The target is the mannitol-specific phosphotransferase enzyme IIA component from Bacilli, part of a phosphate relay that drives sugar uptake. The site on it is a largely hydrophobic surface where helices meet a set of loops, with polar and acidic residues around the rim.

Target sequence: MELKQTDIKLNQTFADKEAAIRFAGELLVEQGYVQTAYIEKMIERDALTSTFIGNQVAIPHGTEGSNELINESGIVIIQVPEGVDFDGNEVKVVIGIAGADGEHLDVLSNIAIVCSEEENVAEIIHAKSAQAVIDLFEGSDL

Starting minibinder, 66 residues: SELERLRKMLIEALPEYEKEIEEALEKYEPQLLFLFRAAMIFYGGDEEKTKKYMAKVMKKYIKKMQ

Folding the sequences together gives this model.
Amino acid sequence: MELKQTDIKLNQTFADKEAAIRFAGELLVEQGYVQTAYIEKMIERDALTSTFIGNQVAIPHGTEGSNELINESGIVIIQVPEGVDFDGNEVKVVIGIAGADGEHLDVLSNIAIVCSEEENVAEIIHAKSAQAVIDLFEGSDL
Amino acid sequence: SELERLRKMLIEALPEYEKEIEEALEKYEPQLLFLFRAAMIFYGGDEEKTKKYMAKVMKKYIKKMQ
């Protein structure tokens, strides 16, 4: 998995999960990974069941039928030091995912390897540079 | 439990690797449970897609342990 410094936004604050999800979707658009319509698909997906995965991490992504809105597989990572509520769970790392079925196997496993350890999530939350986050993910491949 | 659900799913998908699956779950439980939750969420609760994904990952863990 190859992360770009521009895939990562530090020190963001959001009033609610919808604002956080929209920001992640807008960054996915800006990076060229998805079309604008994908943002609403991310909102729709989270509304069905939360995209919170534990350890202060959420993985907002589009609905199953939104694959045609994906131009290129990729992720964005958003540091939210003050936290944002996802359905009763505090989230400080929001990872927006653009990926079709079967095209993102390594992405999901890399996220899990990094974020299953609370110490690694703390490193993301307190990171002072995009490169520090990149180094953490690139050092954790299966 | 979540661990029992994962174990059952993996043994169903890879019955020839039951011993190796038990060893991998014992050694890598936090990673594999977190991944299982992430995959279930990513695939919207689709157990067949999650099972296929987790089986591919489990084979990598088994290879890593050899």

All structures and binding effects described here are computed predictions, not experimental measurements.

At the start, the binder's second helix lays F34, L35, I41 and F42 across the site. Its third helix sets Y53 against target L105 and L108, while binder K49 and K60 form salt bridges at the edges. Each design is made from, and compared with, the best one so far, called the reference.

## Design 1: A39L/K60Y

A39L/K60Y is predicted to be harmful. Leucine at binder position 39 reaches target L108, which alanine only grazed. Tyrosine at 60 still rests on target L142 but cannot keep the lysine's salt bridge to D106, and binder Y53 loses contact with target L108. Either the missing charge pair or crowding near L108 could be responsible. The starting design remains the reference.

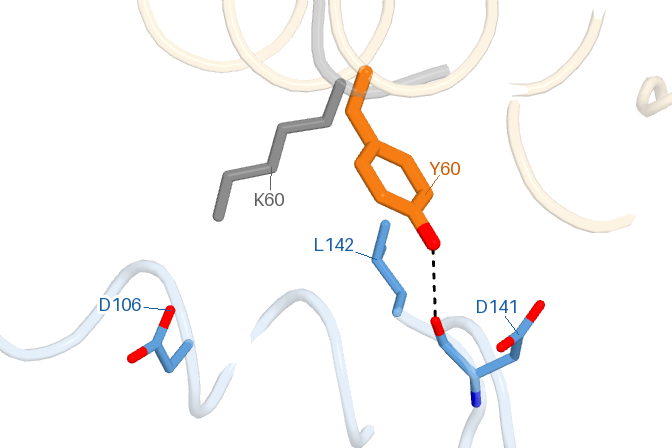
K60Y near target D106, D141 and L142, with the old side chain in gray, the new one in orange and target residues in blue. Only one of the repeated predictions is pictured each time, with dashes for its possible hydrogen bonds; some don't hold up in repeat predictions, and the text doesn't count them.

## Design 2: F34Q/Y61F

The prediction for F34Q/Y61F is damaging. Binder F34 spans the gap between the target's I53–N55 loop and the helix bearing A112, C115 and S116. Glutamine keeps the helix contacts but trades the loop packing for a hydrogen bond to the I53 backbone, probably a poor exchange. Binder F61 touches target L142 as tyrosine did.

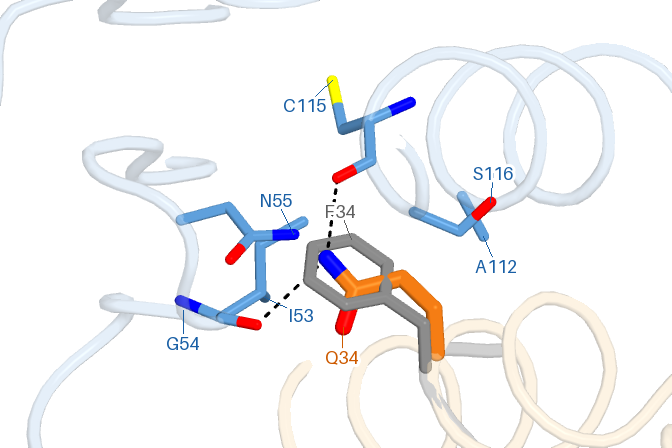
F34Q among target I53, G54, N55, A112, C115 and S116.

## Design 3: R37F/I41S

Together, R37F/I41S are predicted to be harmful. Binder I41 nestles against target T51, I53 and I59. Serine gives up that packing and keeps only the backbone hydrogen bond to target R45, likely leaving nonpolar surface uncovered. At binder position 37, phenylalanine hardly reaches target I53, where arginine lay.

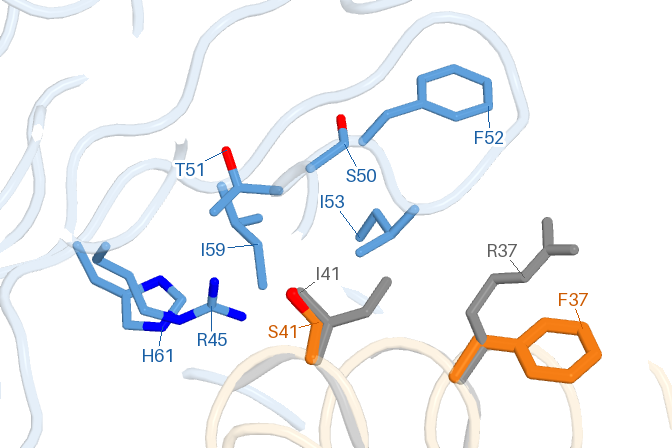
R37F/I41S beside target R45, T51, I53 and I59.

## Design 4: R37W/I41M

R37W/I41M is predicted to be severely damaging. Binder W37 preserves the contact with target I53, but M41 packs only against target T51, abandoning I53 and I59. Methionine is hydrophobic too, so shape may matter at 41, although the bulky tryptophan could share the blame.

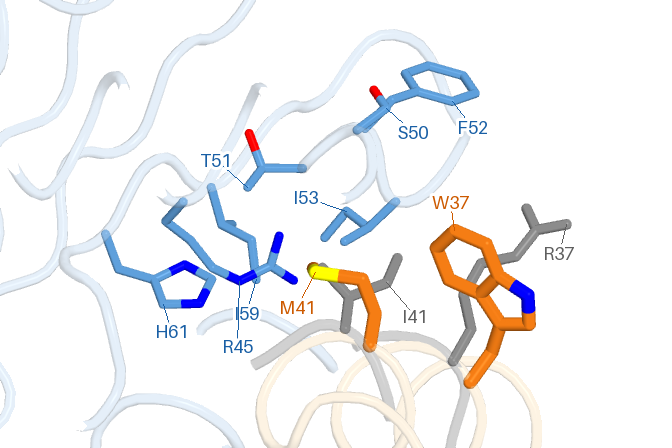
R37W/I41M with target R45, T51, I53 and I59.

## Design 5: R37M/I41Y

For R37M/I41Y, the predicted effect is very harmful. The binder cannot be placed reliably on the target, so there are no new contacts to interpret. A tyrosine ring may not fit where binder I41 sat, but that is conjecture.

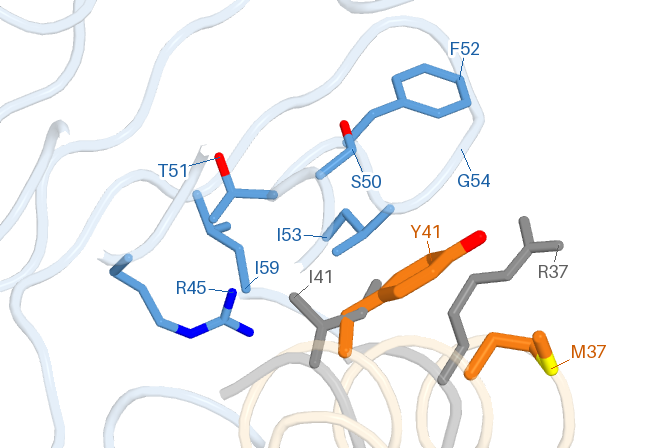
R37M/I41Y and target R45, T51, I53 and I59.

## Design 6: A38I/Y53V

A38I/Y53V is predicted to be damaging. Binder I38 extends beyond alanine's contact with target I53 to reach L108, I111 and A112. Binder V53, however, loses the tyrosine's hydrogen bonds to the backbone of target L105 and S109, along with nearly all its packing. That loss may outweigh the gain at 38, or isoleucine may itself be too large there.

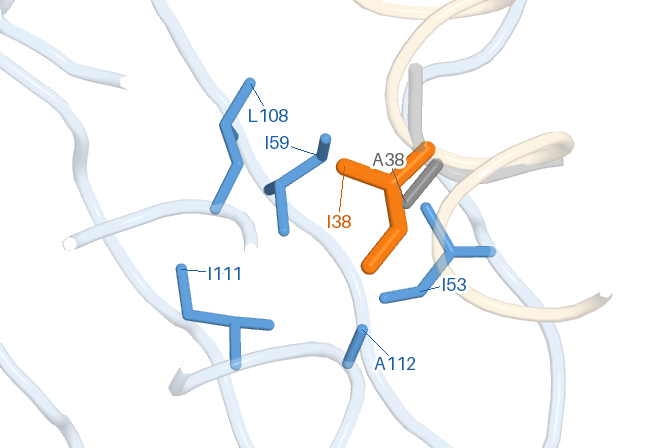
A38I among target I53, I59, L108, I111 and A112.

## Design 7: R37F/A39W

The pair R37F/A39W is predicted to be strongly harmful. Binder F37 has no lasting hold on target I53. W39 reaches target L105 and L108, but binder Y53 loses its L108 contact and its hydrogen bond to the S109 backbone. Y53 also left L108 in design 1, suggesting that bulk at 39 competes with it for space.

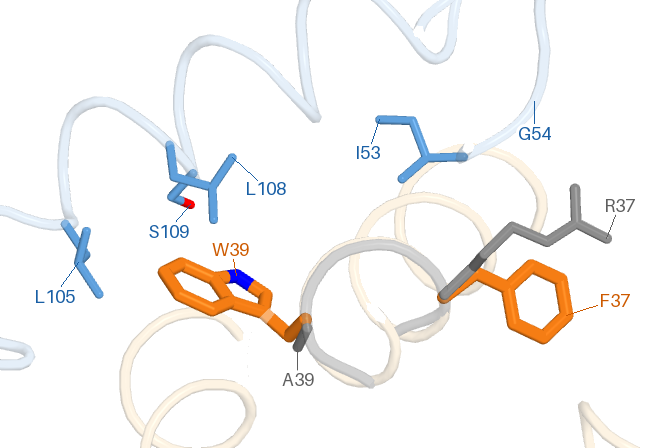
R37F/A39W near target I53, L105, L108 and S109.

## Design 8: F42L/K56Y

F42L/K56Y comes out as damaging in the prediction. Binder F42 occupies a pocket formed by target I59, H61, I97, H104 and L108, and the smaller leucine no longer reaches I59 or H104. Binder Y56 stays on target L105 and adds a hydrogen bond to D106, so an underfilled pocket seems the likelier cause.

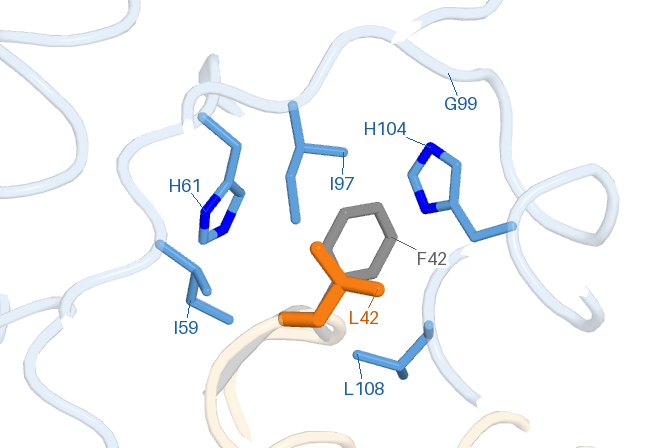
F42L among target I59, H61, I97, H104 and L108.

## Design 9: L35V/K56D

L35V/K56D is predicted to be harmless, with no clear gain. Binder V35 keeps target A112 but lets go of L108 and S109, and D56 only brushes target L105, where lysine packed. Those original contacts apparently contribute little. The starting design is still the reference.

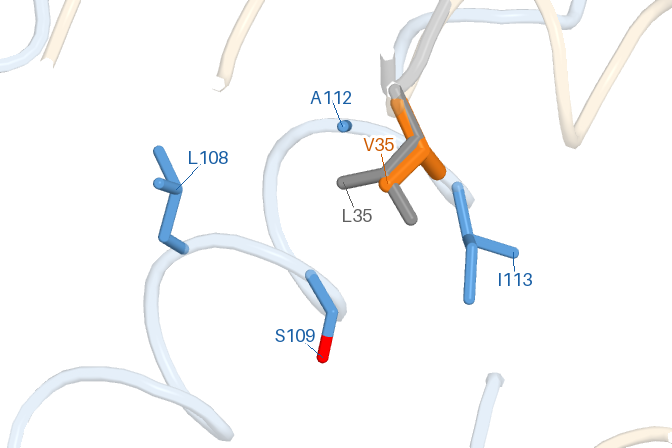
L35V beside target L108, S109, A112 and I113.

## Design 10: R37S/I41H

R37S/I41H is predicted to be highly damaging. Binder H41 makes new hydrogen bonds to the backbone of target S50 and F52 but loses isoleucine's packing against T51 and I59, while binder S37 scarcely meets target I53. Polar contacts seem unable to replace a close nonpolar fit here, perhaps because polar groups must shed water to make them.

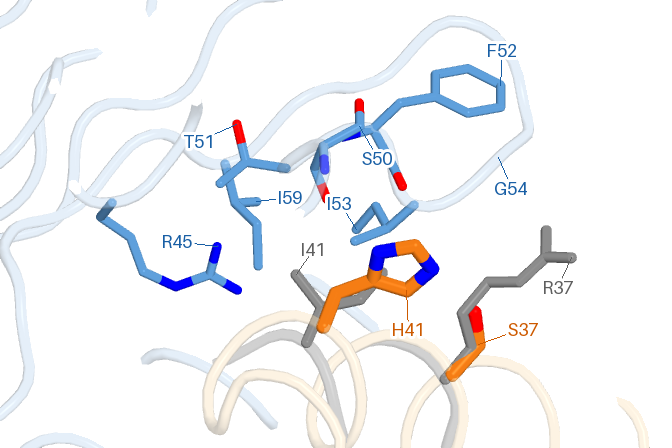
R37S/I41H with target S50, T51, F52, I53 and I59.

## Design 11: Q31K/F42Y

Q31K/F42Y is predicted to be helpful and becomes the reference. Binder Q31 hardly engaged the target, whereas lysine forms a salt bridge with target E117 and touches L142. Binder Y42 keeps a ring in the pocket, against target I59, H61, I97 and L108. Elsewhere, binder Y28 meets target L142 and binder K64 pairs with target D141, though binder K49 loses target D101. Matching the acidic rim plausibly helps, but neither substitution is tested alone.

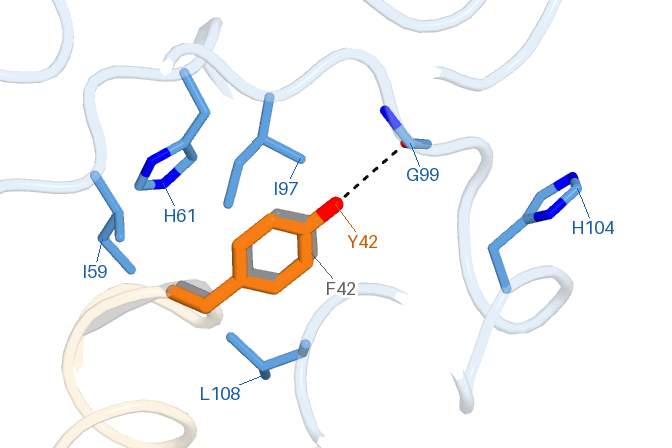
F42Y among target I59, H61, I97, H104 and L108.

## Design 12: Y17L/I41V

Y17L/I41V is predicted to be tolerated, and the reference stays as it is. Binder position 17 lies in a loop, with no stable target contact before or after. Binder V41 retains the packing on target T51 and I53 and also reaches I59. Valine, like isoleucine, is nonpolar and branched at the beta carbon, which may be what this patch requires. Unlike the earlier designs altering 41, this one also keeps binder R37.

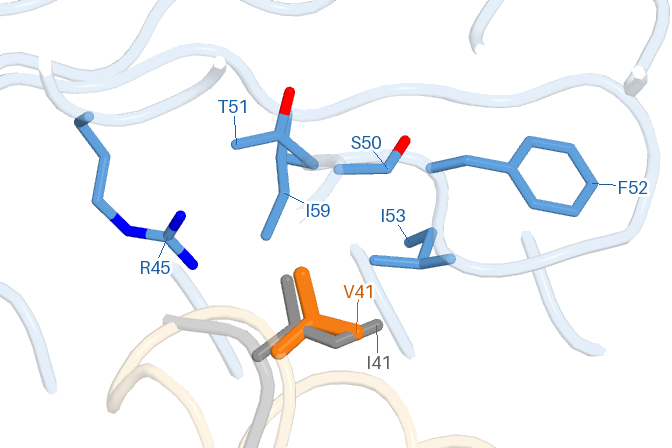
I41V beside target R45, T51, I53 and I59.

## Design 13: Y28W/F34I

The predicted effect of Y28W/F34I is very harmful. Binder I34 holds target A112 and S116 but loses C115 and the I53–N55 loop, suggesting that it is too short to span the gap. Binder W28 leaves target L142, and the salt bridge from binder K31 to target E117 disappears, so both substitutions may contribute.

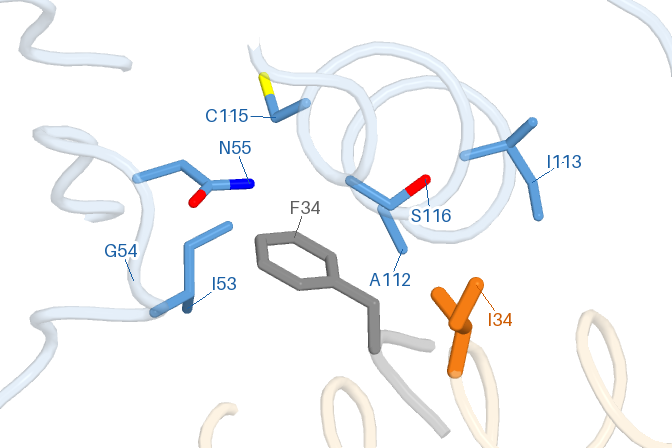
F34I with target I53, N55, A112, C115 and S116.

## Design 14: Y53M/K64L

Y53M/K64L is predicted to be damaging. Binder M53 packs against target L105, L108 and S109 but lacks the hydroxyl for tyrosine's hydrogen bonds to the target backbone. As in design 6, those bonds may matter. Binder L64 also forfeits the salt bridge to target D141, which offers another explanation.

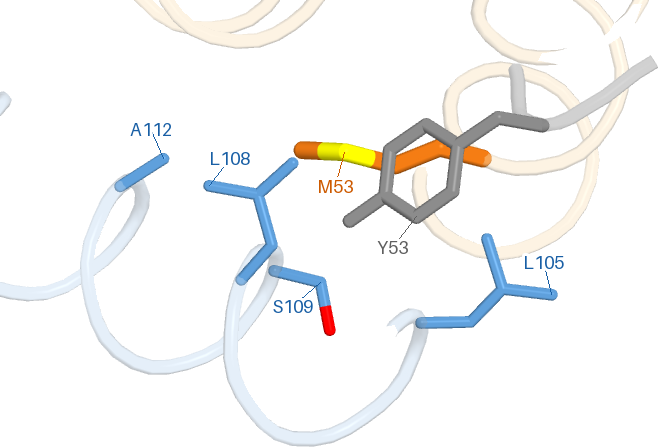
Y53M near target L105, L108, S109 and A112.

## Design 15: Y42T/Y61A

With Y42T/Y61A, the change is predicted to be severely harmful. Binder T42 touches only target L108, losing I59, H61 and I97 as well as the backbone hydrogen bond to H61. Binder A61 has little of tyrosine's contact with target L142. Taken with design 8, this suggests that the pocket needs a large ring at binder position 42.

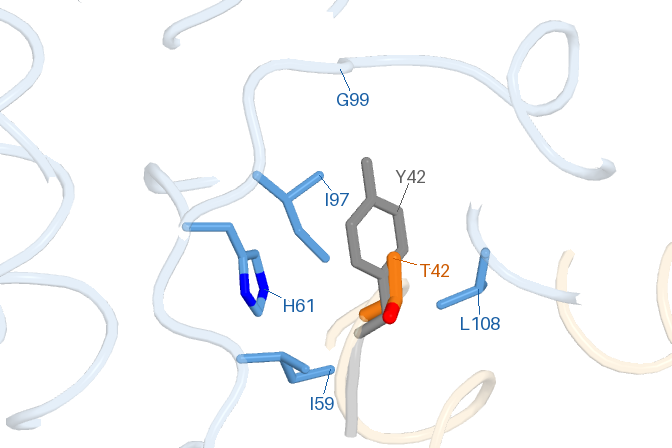
Y42T among target I59, H61, I97 and L108.

## Design 16: F34M/L35S

F34M/L35S is predicted to be harmless but no better, and is not carried forward. Binder M34 keeps all of phenylalanine's target partners except G54. Its long, nonpolar chain packs on both loop and helix, which glutamine and isoleucine did not. Binder S35 largely withdraws from target S109 and A112, again implying that leucine is dispensable there.

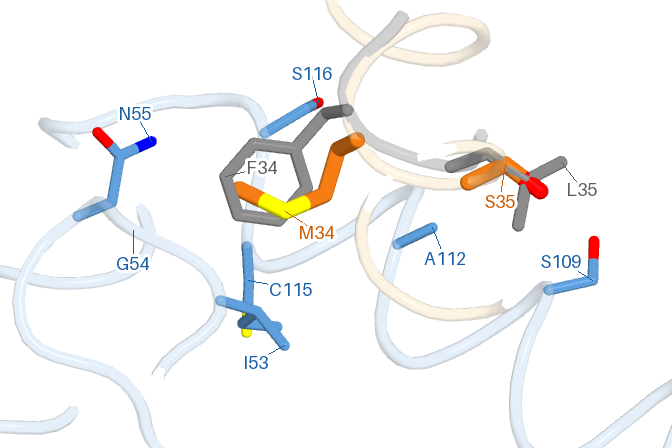
F34M/L35S beside target I53, N55, S109, A112 and S116.

## Design 17: L35E/K56W

L35E/K56W is predicted to be advantageous, and joins Q31K/F42Y in the reference. Binder E35 keeps leucine's packing on target S109 and A112 and adds a hydrogen bond to S109, as does binder K60. Where binder K56 touched only target L105, tryptophan spreads over H104, L105, D106 and S109. The broad ring, the polar partners for the serine, or both could account for the gain.

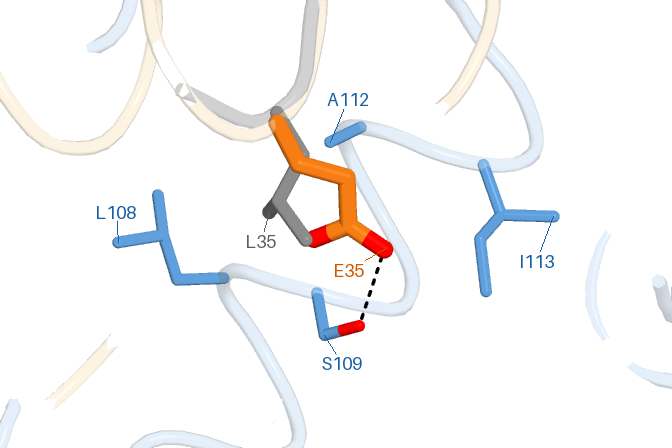
L35E near target L108, S109, A112 and I113.

## Design 18: F34M/A39G

The combination F34M/A39G is predicted to be helpful and becomes the reference. Binder M34 again bridges the target's loop and helix, while G39, like alanine, only skims target L108. Their neighbours shift: binder A38 moves from target I53 to L108, and binder Y42 gains target H104 while losing I59 and L105. Glycine may give the helix room to settle. F34M brought no gain in design 16, but its partner and background differed, so glycine cannot take sole credit.

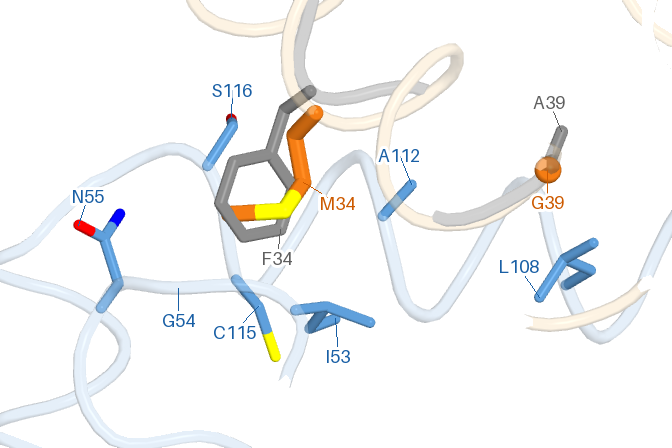
F34M/A39G with target I53, N55, L108, A112 and S116.

## What the target wants from a binder

The best design overall is design 18, which carries Q31K/F34M/L35E/A39G/F42Y/K56W and is predicted to be far better than the start.

Final sequence: SELERLRKMLIEALPEYEKEIEEALEKYEPKLLMEFRAGMIYYGGDEEKTKKYMAWVMKKYIKKMQ

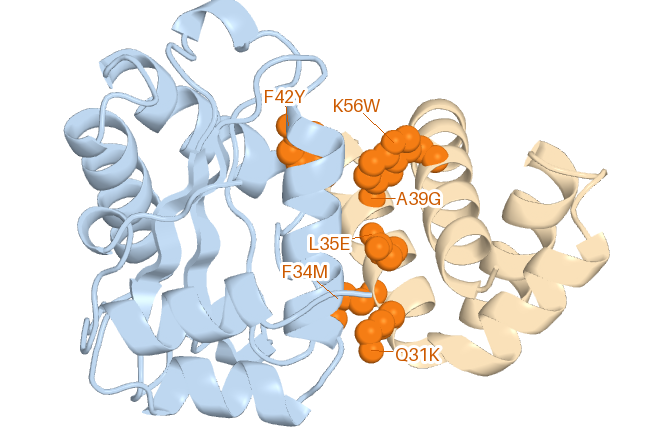
The final complex, with the target in pale blue, the binder in pale orange and side chains that differ from the start as orange spheres.

The predictions favor an interface built on binder positions 34, 41, 42 and 53, although paired substitutions make each assignment an inference. Position 34 suits phenylalanine or methionine, long and nonpolar enough to link target I53 and N55 with A112, C115 and S116. Position 41 suits isoleucine or valine against target T51, I53 and I59. Position 42 calls for an aromatic ring beside target H61, I97 and L108. At 53, tyrosine combines packing with hydrogen bonding to the target backbone.

Around this core, the favored binder has K31 opposite target E117, E35 beside target S109, and W56 over target L105 and D106, though positions 35 and 56 accept other residues. Position 39 fares best as alanine or glycine.

The predictions disfavor bulk at binder position 39, polar, aromatic or unbranched side chains at 41, glutamine or isoleucine at 34, and loss of the ring at 42 or 53. Every design that replaces binder R37, K60 or K64 also does worse, always alongside another suspect substitution, so keeping them is the cautious choice.